# Reading a minibinder's interface with a DUF2249 protein

A histidine on a strand stands out in a binding site built mostly from helices and loops. It belongs to the target, a bacterial DUF2249 domain-containing protein, paired here with a 63-residue minibinder. However plausible, all structures and binding effects below are computed, not measured.

Target sequence: MEIQLDVSMLEPCEPLEQVLEAIGKLASGDYLRVFHRREPHLLYPMLEKCGFSWQCLDDSSGGYEIYIWKSGDVTAARDVAAATP

Starting binder: SPALRRFIARLRGAKTLEDMIEVLRQFLRAFGIGDDGDLSEEVRREFREFLDEFERVLAALNS

Backbone model:
């Protein structure tokens, strides 16, 4: 299932904390779709060390969408691939 | 640094991934780390060291 998290309007320290809270509760078969106003370069090493995979897509208006799922979760990975161009 | 060592100790005492992630959130707040990626080299080095230990602790919990 897709879990949406919009952090695009939050103060700079809040988006990382919100994403971390969400991945700590992410169920097998689910993936996050995060809406962010900047590319969160610091997030990626955290995801790697926590055992998560991601794909970052920019949108045409300068924002970013980051898809995040548990590494090795075949169902989530397939659903992300179907949801992205 | 002494702050990093305190967070490492908290991390090693965590029993679940959720607890470990809470320590990481506290670390980010204490070091003023936000999503803008503008960190001093010293803060970036300490962040890297914390994350390396995070991975080691998580691997131990999963073994």
């Amino acid at each position: 299932m897709e879990i949406q998290l919009d952090v695009s309007m939050l103060e700079p320290c809040e988006p990382l904390e919100q994403v971390l809270e969400a991945i700590g509760k992410l169920a097998s078969g689910d993936y996050l779709r995060v809406f962010h106003r900047r590319e969160p370069h610091l997030l990626y090493p955290m995801l790697e060390k926590c055992g998560f995979s991601w794909q970052c897509l920019d949108d045409s208006s300068g924002g970013y969408e980051i898809y995040i799922w548990k590494s090795g979760d075949v169902t989530a990975a397939r659903d992300v691939a179907a949801a992205t161009p | 640094s002494p702050a990093l060592r305190r967070f490492i100790a908290r991390l090693r005492g965590a029993k679940t991934l959720e607890d470990m992630i809470e320590v990481l959130r506290q670390f980010l707040r204490a070091f003023g780390i936000g999503d803008d990626g503008d960190l001093s080299e010293e803060v970036r080095r300490e962040f890297r060291e914390f994350l390396d230990e995070f991975e080691r602790v998580l691997a131990a919990l999963n073994s």

Each trial mutates the running best, initially this starting binder.

## Helix 2 and its flanking loops

Problem 1. Binder Ile21, in helix 2, touches target Leu20 and Ile23. The binder's loop residue Asp35 hydrogen-bonds to target His36 and the Pro12 backbone. What would you expect from Ile21Gly with Asp35Gly?

Solution. Expect much weaker binding. No reliable pose emerges. Glycine probably removes packing and loosens the backbone, though the two mutations' effects cannot be separated.

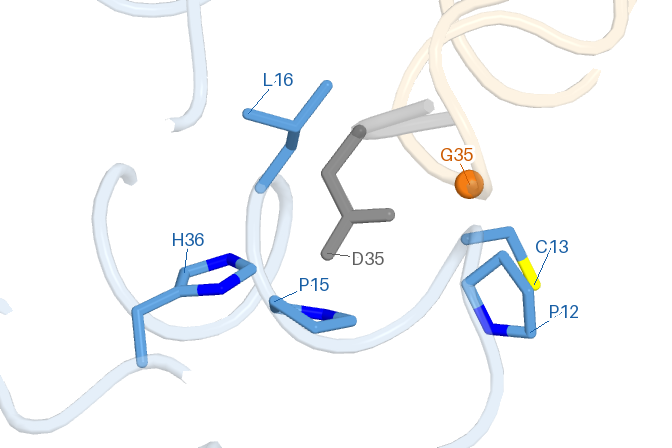
Asp35Gly overlaid on the earlier pose near target Pro12, Leu16 and His36, with the old side chain gray, the new residue orange and target residues blue. Dashes in these pictures mark polar contacts in a single prediction; some don't hold up in repeat predictions, and the text doesn't count them.

Problem 2. Binder Leu24, in helix 2, meets target Leu20 and Met46, while binder Ile33, in the loop, grazes target Leu16 and Leu42. Would Leu24Phe with Ile33His make the complex more or less stable?

Solution. Less stable, by prediction. The binder's placement becomes uncertain, perhaps through crowding by phenylalanine or added polarity from histidine.

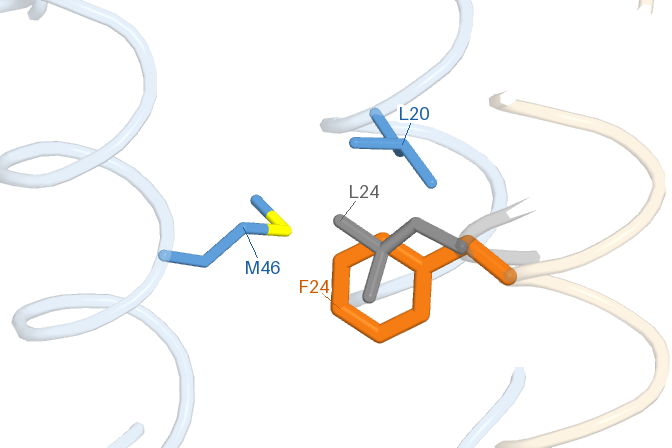
Leu24Phe beside target Leu20 and Met46.

Problem 3. Binder Leu28, in helix 2, contacts target Leu20 and Met46; binder Leu39, in the loop, contacts target Leu42. Rate Leu28Ile with Leu39Arg: helps, hurts, or neutral?

Solution. Neutral, as modelled. Ile28 retains target Met46, while Arg39 finds no lasting partner. The lost contacts appear dispensable.

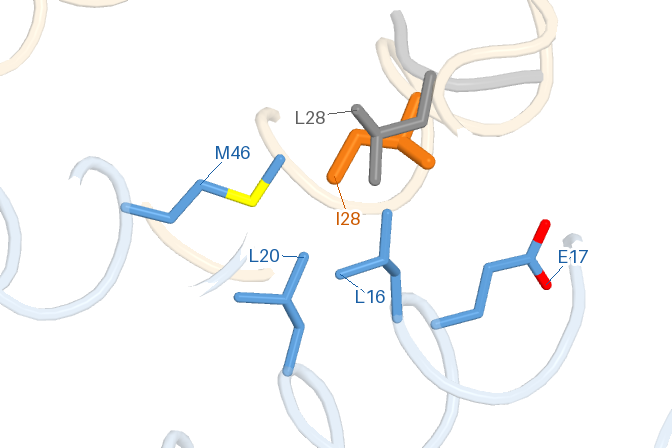
Leu28Ile near target Leu20 and Met46.

Problem 4. Binder Leu17, in helix 2, has no steady target partner, and binder Gly34, in the loop, skims target Pro12, Cys13, Leu16 and Leu42. Does the binder bind better with Leu17Phe and Gly34Thr?

Solution. Yes, predicted binding is better, and both mutations are kept. Phe17 reaches target Gly24, Cys50 and Phe52, while Thr34 rests against target Pro12 and Cys13. Added packing at either site may outweigh losses elsewhere, including binder Asp35's backbone hydrogen bond.

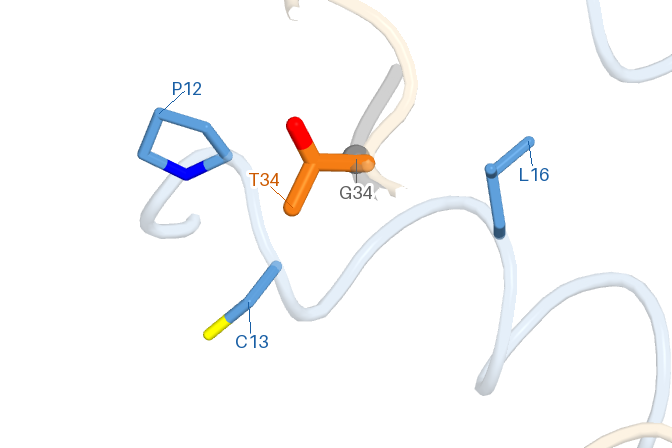
Gly34Thr beside target Pro12, Cys13 and Leu16.

Problem 5. Binder Lys15, in the loop before helix 2, makes no persistent target contact. Does the Lys15Pro variant bind more tightly than the running best?

Solution. Yes, it is predicted to, and it becomes the running best. Binder Pro15 also lacks a steady partner, but binder Glu18, Leu24 and Leu28 gain contacts with target Lys25, Met46 and Leu16, respectively. Proline may stiffen the loop and settle the helix.

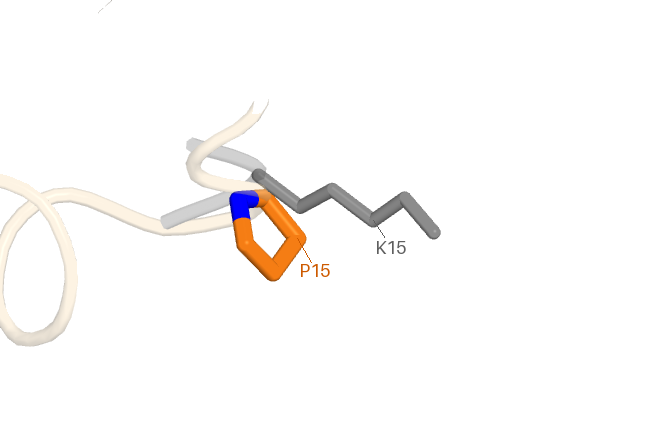
Lys15Pro, with no target residue near enough to draw.

Problem 6. Binder Glu18, early in helix 2, leans against target Lys25. What would you expect from Glu18Pro?

Solution. Expect roughly unchanged binding, so Glu18 stays. Pro18 only brushes target Gly24. Helices often tolerate proline near their start, and the Lys25 contact seems to matter little.

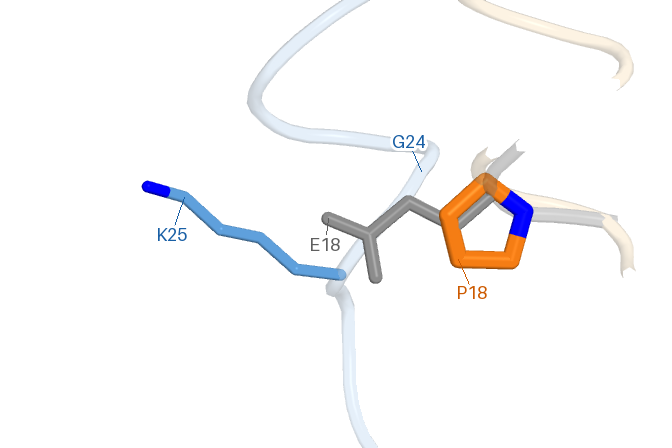
Glu18Pro near target Gly24 and Lys25.

## Charged positions and helix 3

Problem 7. Binder Asp52 and Glu55, in helix 3, both form salt bridges with target Lys49. Would Asp52Gly with Glu55Gln make the complex more or less stable?

Solution. The modelled complex is less stable. Gly52 loses contact, while Gln55 hydrogen-bonds to Lys49. Removing both charges may weaken attraction to the lysine, and glycine may also destabilize the helix.

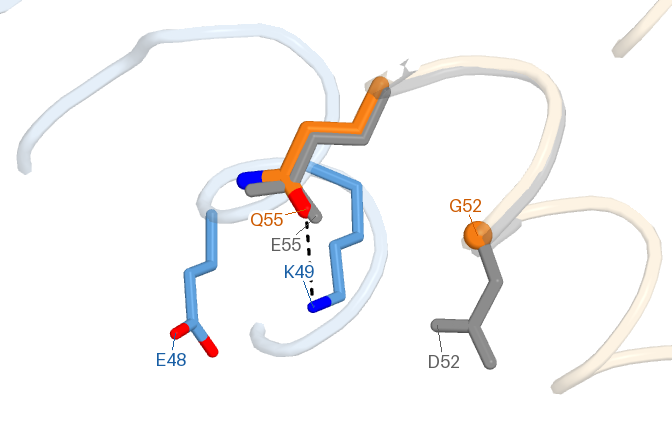
Asp52Gly and Glu55Gln near target Glu48 and Lys49.

Problem 8. Binder Arg25, in helix 2, forms a salt bridge with target Glu17, hydrogen-bonds to its backbone, and touches target Leu20 and Glu21. Rate Arg25Asp: helps, hurts, or neutral?

Solution. It hurts predicted binding greatly. The binder cannot be placed with confidence. Aspartate's negative charge is probably repelled by the two target glutamates.

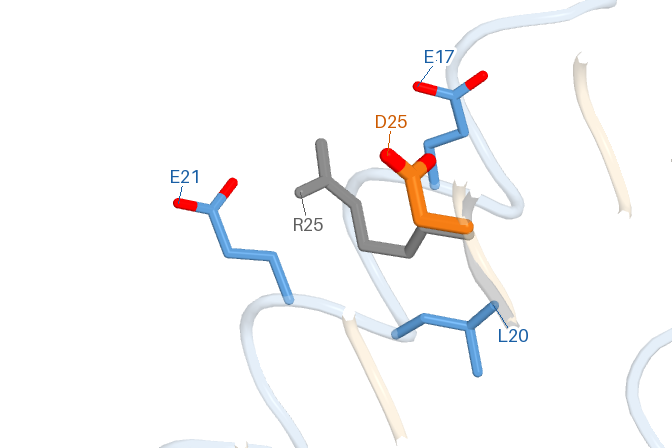
Arg25Asp overlaid on the earlier pose near target Glu17, Leu20 and Glu21.

Problem 9. Asp36, in the binder's loop, lies against target Pro12 and Arg38. Does the binder bind better with Asp36Asn?

Solution. No, computed binding is about the same. Asn36 keeps both contacts, suggesting that the charge is unnecessary.

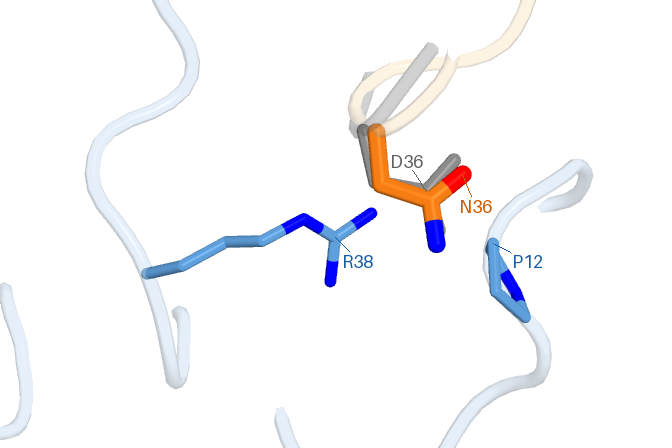
Asp36Asn beside target Pro12 and Arg38.

Problem 10. Binder Glu18 still touches target Lys25. Does the Glu18Asp variant bind more tightly than the running best?

Solution. No; predicted binding is weaker. Asp18 merely grazes target Gly24 and Lys25, and binder Asp35 loses a salt bridge to target Arg38. Proline gives up the Lys25 contact harmlessly, so shorter reach alone is an unlikely explanation; the lost bridge may contribute.

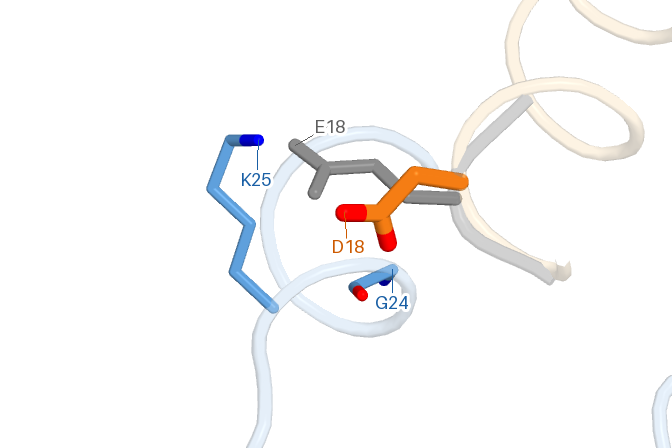
Glu18Asp near target Gly24 and Lys25.

Problem 11. Binder Val43, in helix 3, has no regular contact with the target. What would you expect from Val43Thr?

Solution. Expect little change in binding. Thr43 likewise stays out of the interface, and its similar shape probably fits the same space.

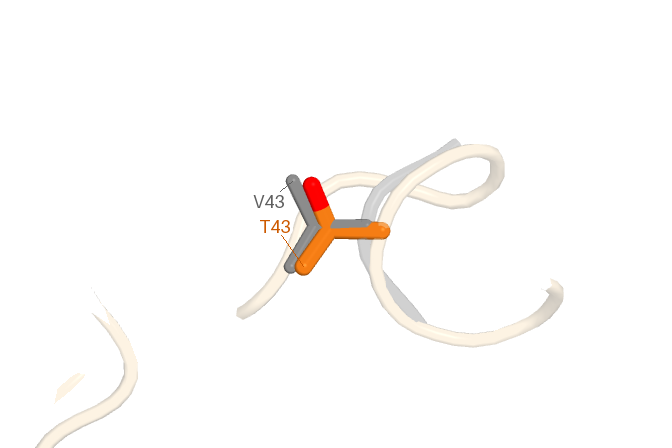
Val43Thr, with no target residue within drawing range.

## Around target Pro12 and Leu20

Problem 12. Binder Arg25 still pairs with target Glu17 and touches target Leu20 and Glu21. Would Arg25Glu make the complex more or less stable?

Solution. Far less stable, by prediction. Glu25 retains only Leu20, and several other contacts disappear, including binder Arg29's packing against Glu17. As with aspartate, charge repulsion is the likely cause.

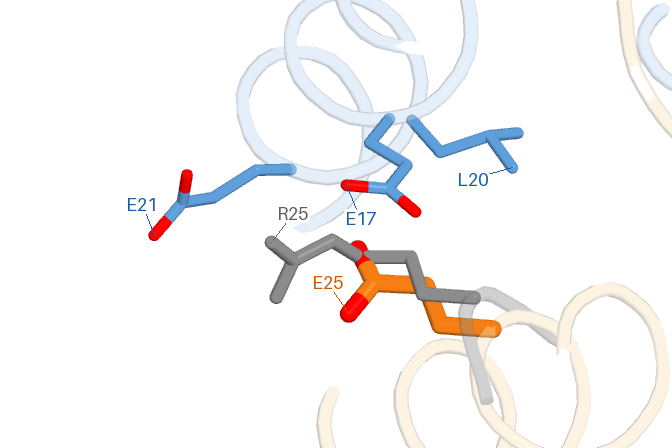
Arg25Glu near target Glu17, Leu20 and Glu21.

Problem 13. Thr34, in the binder's loop, rests against target Pro12 and Cys13. Rate Thr34Glu: helps, hurts, or neutral?

Solution. It hurts modelled binding. Glu34 keeps both partners, but binder Arg29 and Asp36 lose packing with target Glu17 and Pro12, respectively. Another acid beside binder Asp35 and Asp36 may disturb the loop.

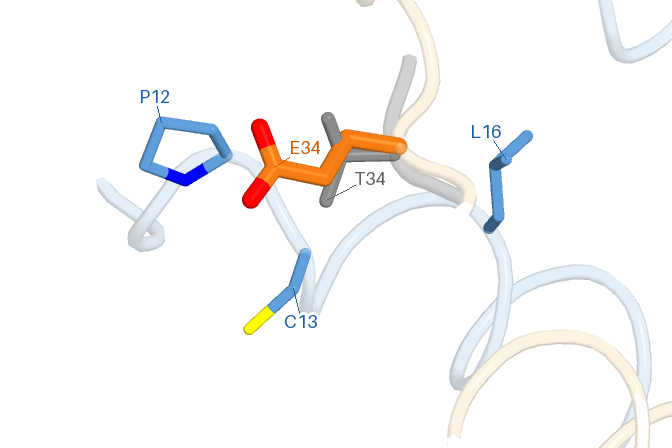
Thr34Glu beside target Pro12, Cys13 and Leu16.

Problem 14. Binder Ile21 sits against target Leu20, Ile23 and Gly24. Does the binder bind better with Ile21Trp?

Solution. No, predicted binding is far worse. Trp21 adds target Cys50, Phe52 and a hydrogen bond to Leu20's backbone, but binder Phe17 loses target Gly24 and Cys50. The bulky ring probably displaces its neighbour.

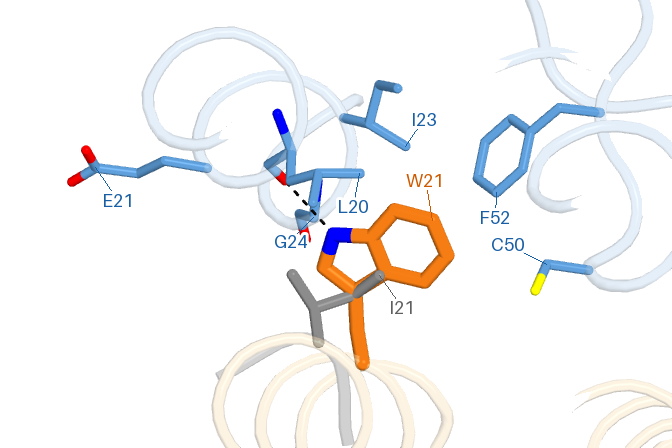
Ile21Trp among target Leu20, Ile23, Gly24, Cys50 and Phe52.

Problem 15. Binder Arg25 lies across target Leu20 and Glu21 and bridges to target Glu17. Does the Arg25Ile variant bind more tightly than the running best?

Solution. Yes, computed binding is tighter, and the mutation is kept. Ile25 nestles against Glu17 and Leu20. Nonpolar packing, without the repulsion an acid brings, apparently more than repays the lost salt bridge.

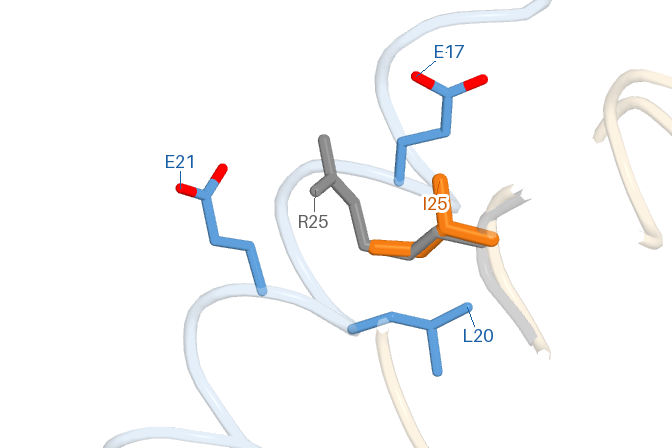
Arg25Ile near target Glu17, Leu20 and Glu21.

## Helix 1 and the Lys49 contact

Problem 16. Binder Phe7, in helix 1, has no lasting target contact, while binder Glu55 forms a salt bridge with target Lys49. What would you expect from Phe7Tyr with Glu55Gln?

Solution. Expect roughly unchanged binding; neither mutation is kept. Tyr7 stays out of the interface, and Gln55 hydrogen-bonds to Lys49. This suggests that the setback in trial 7 comes from Asp52Gly or from losing both charges together.

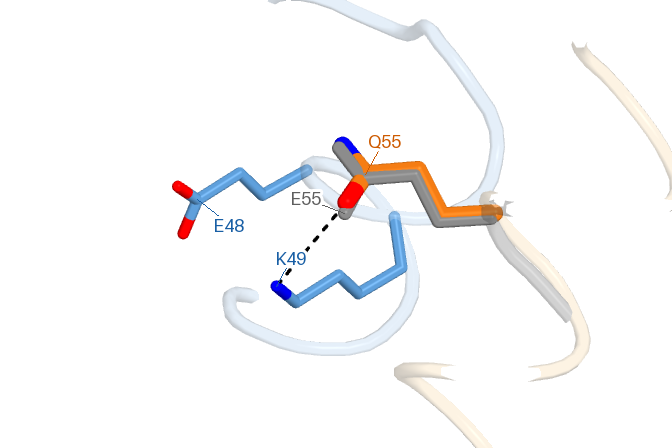
Glu55Gln near target Glu48 and Lys49.

## The whole interface

The overall best design comes from trial 15 and carries Lys15Pro, Leu17Phe, Arg25Ile and Gly34Thr. It is predicted to bind far better than the starting binder, through a confidently modelled interface.

Final binder: SPALRRFIARLRGAPTFEDMIEVLIQFLRAFGITDDGDLSEEVRREFREFLDEFERVLAALNS

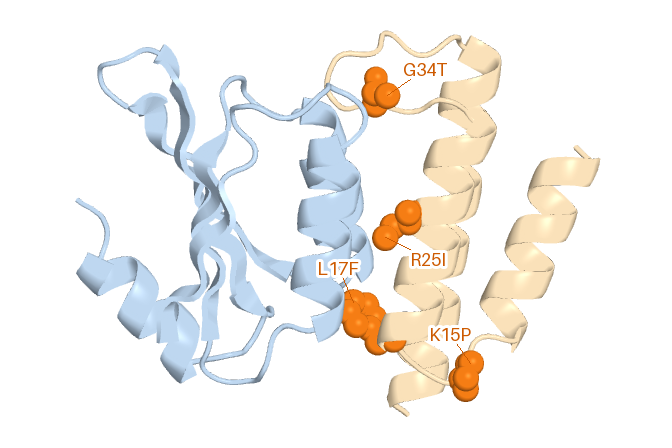
The final complex, with the target pale blue, the binder pale orange and side chains that differ from the start as orange spheres.

The predictions favor a nonpolar face on binder helix 2, where Phe17, Ile21, Leu24, Ile25 and Leu28 cover the target around Leu20, Met46 and Phe52. On binder helix 3, Phe47, Leu51, Phe54 and Leu58 extend that cover, though none is tested by mutation. An acidic partner for target Lys49 also seems worth keeping.

In the binder's loops, the predictions favor proline at 15 and threonine over glutamate at 34, with Asp35 retained against target His36. Phe17 and Thr34 improve the design only as a tested pair, so neither takes sole credit.

Above all, the predictions disfavor an acid at binder position 25, tryptophan at 21, and glycines at 21 and 35 together. Smaller penalties follow Glu18Asp, Thr34Glu, Leu24Phe with Ile33His, and Asp52Gly with Glu55Gln.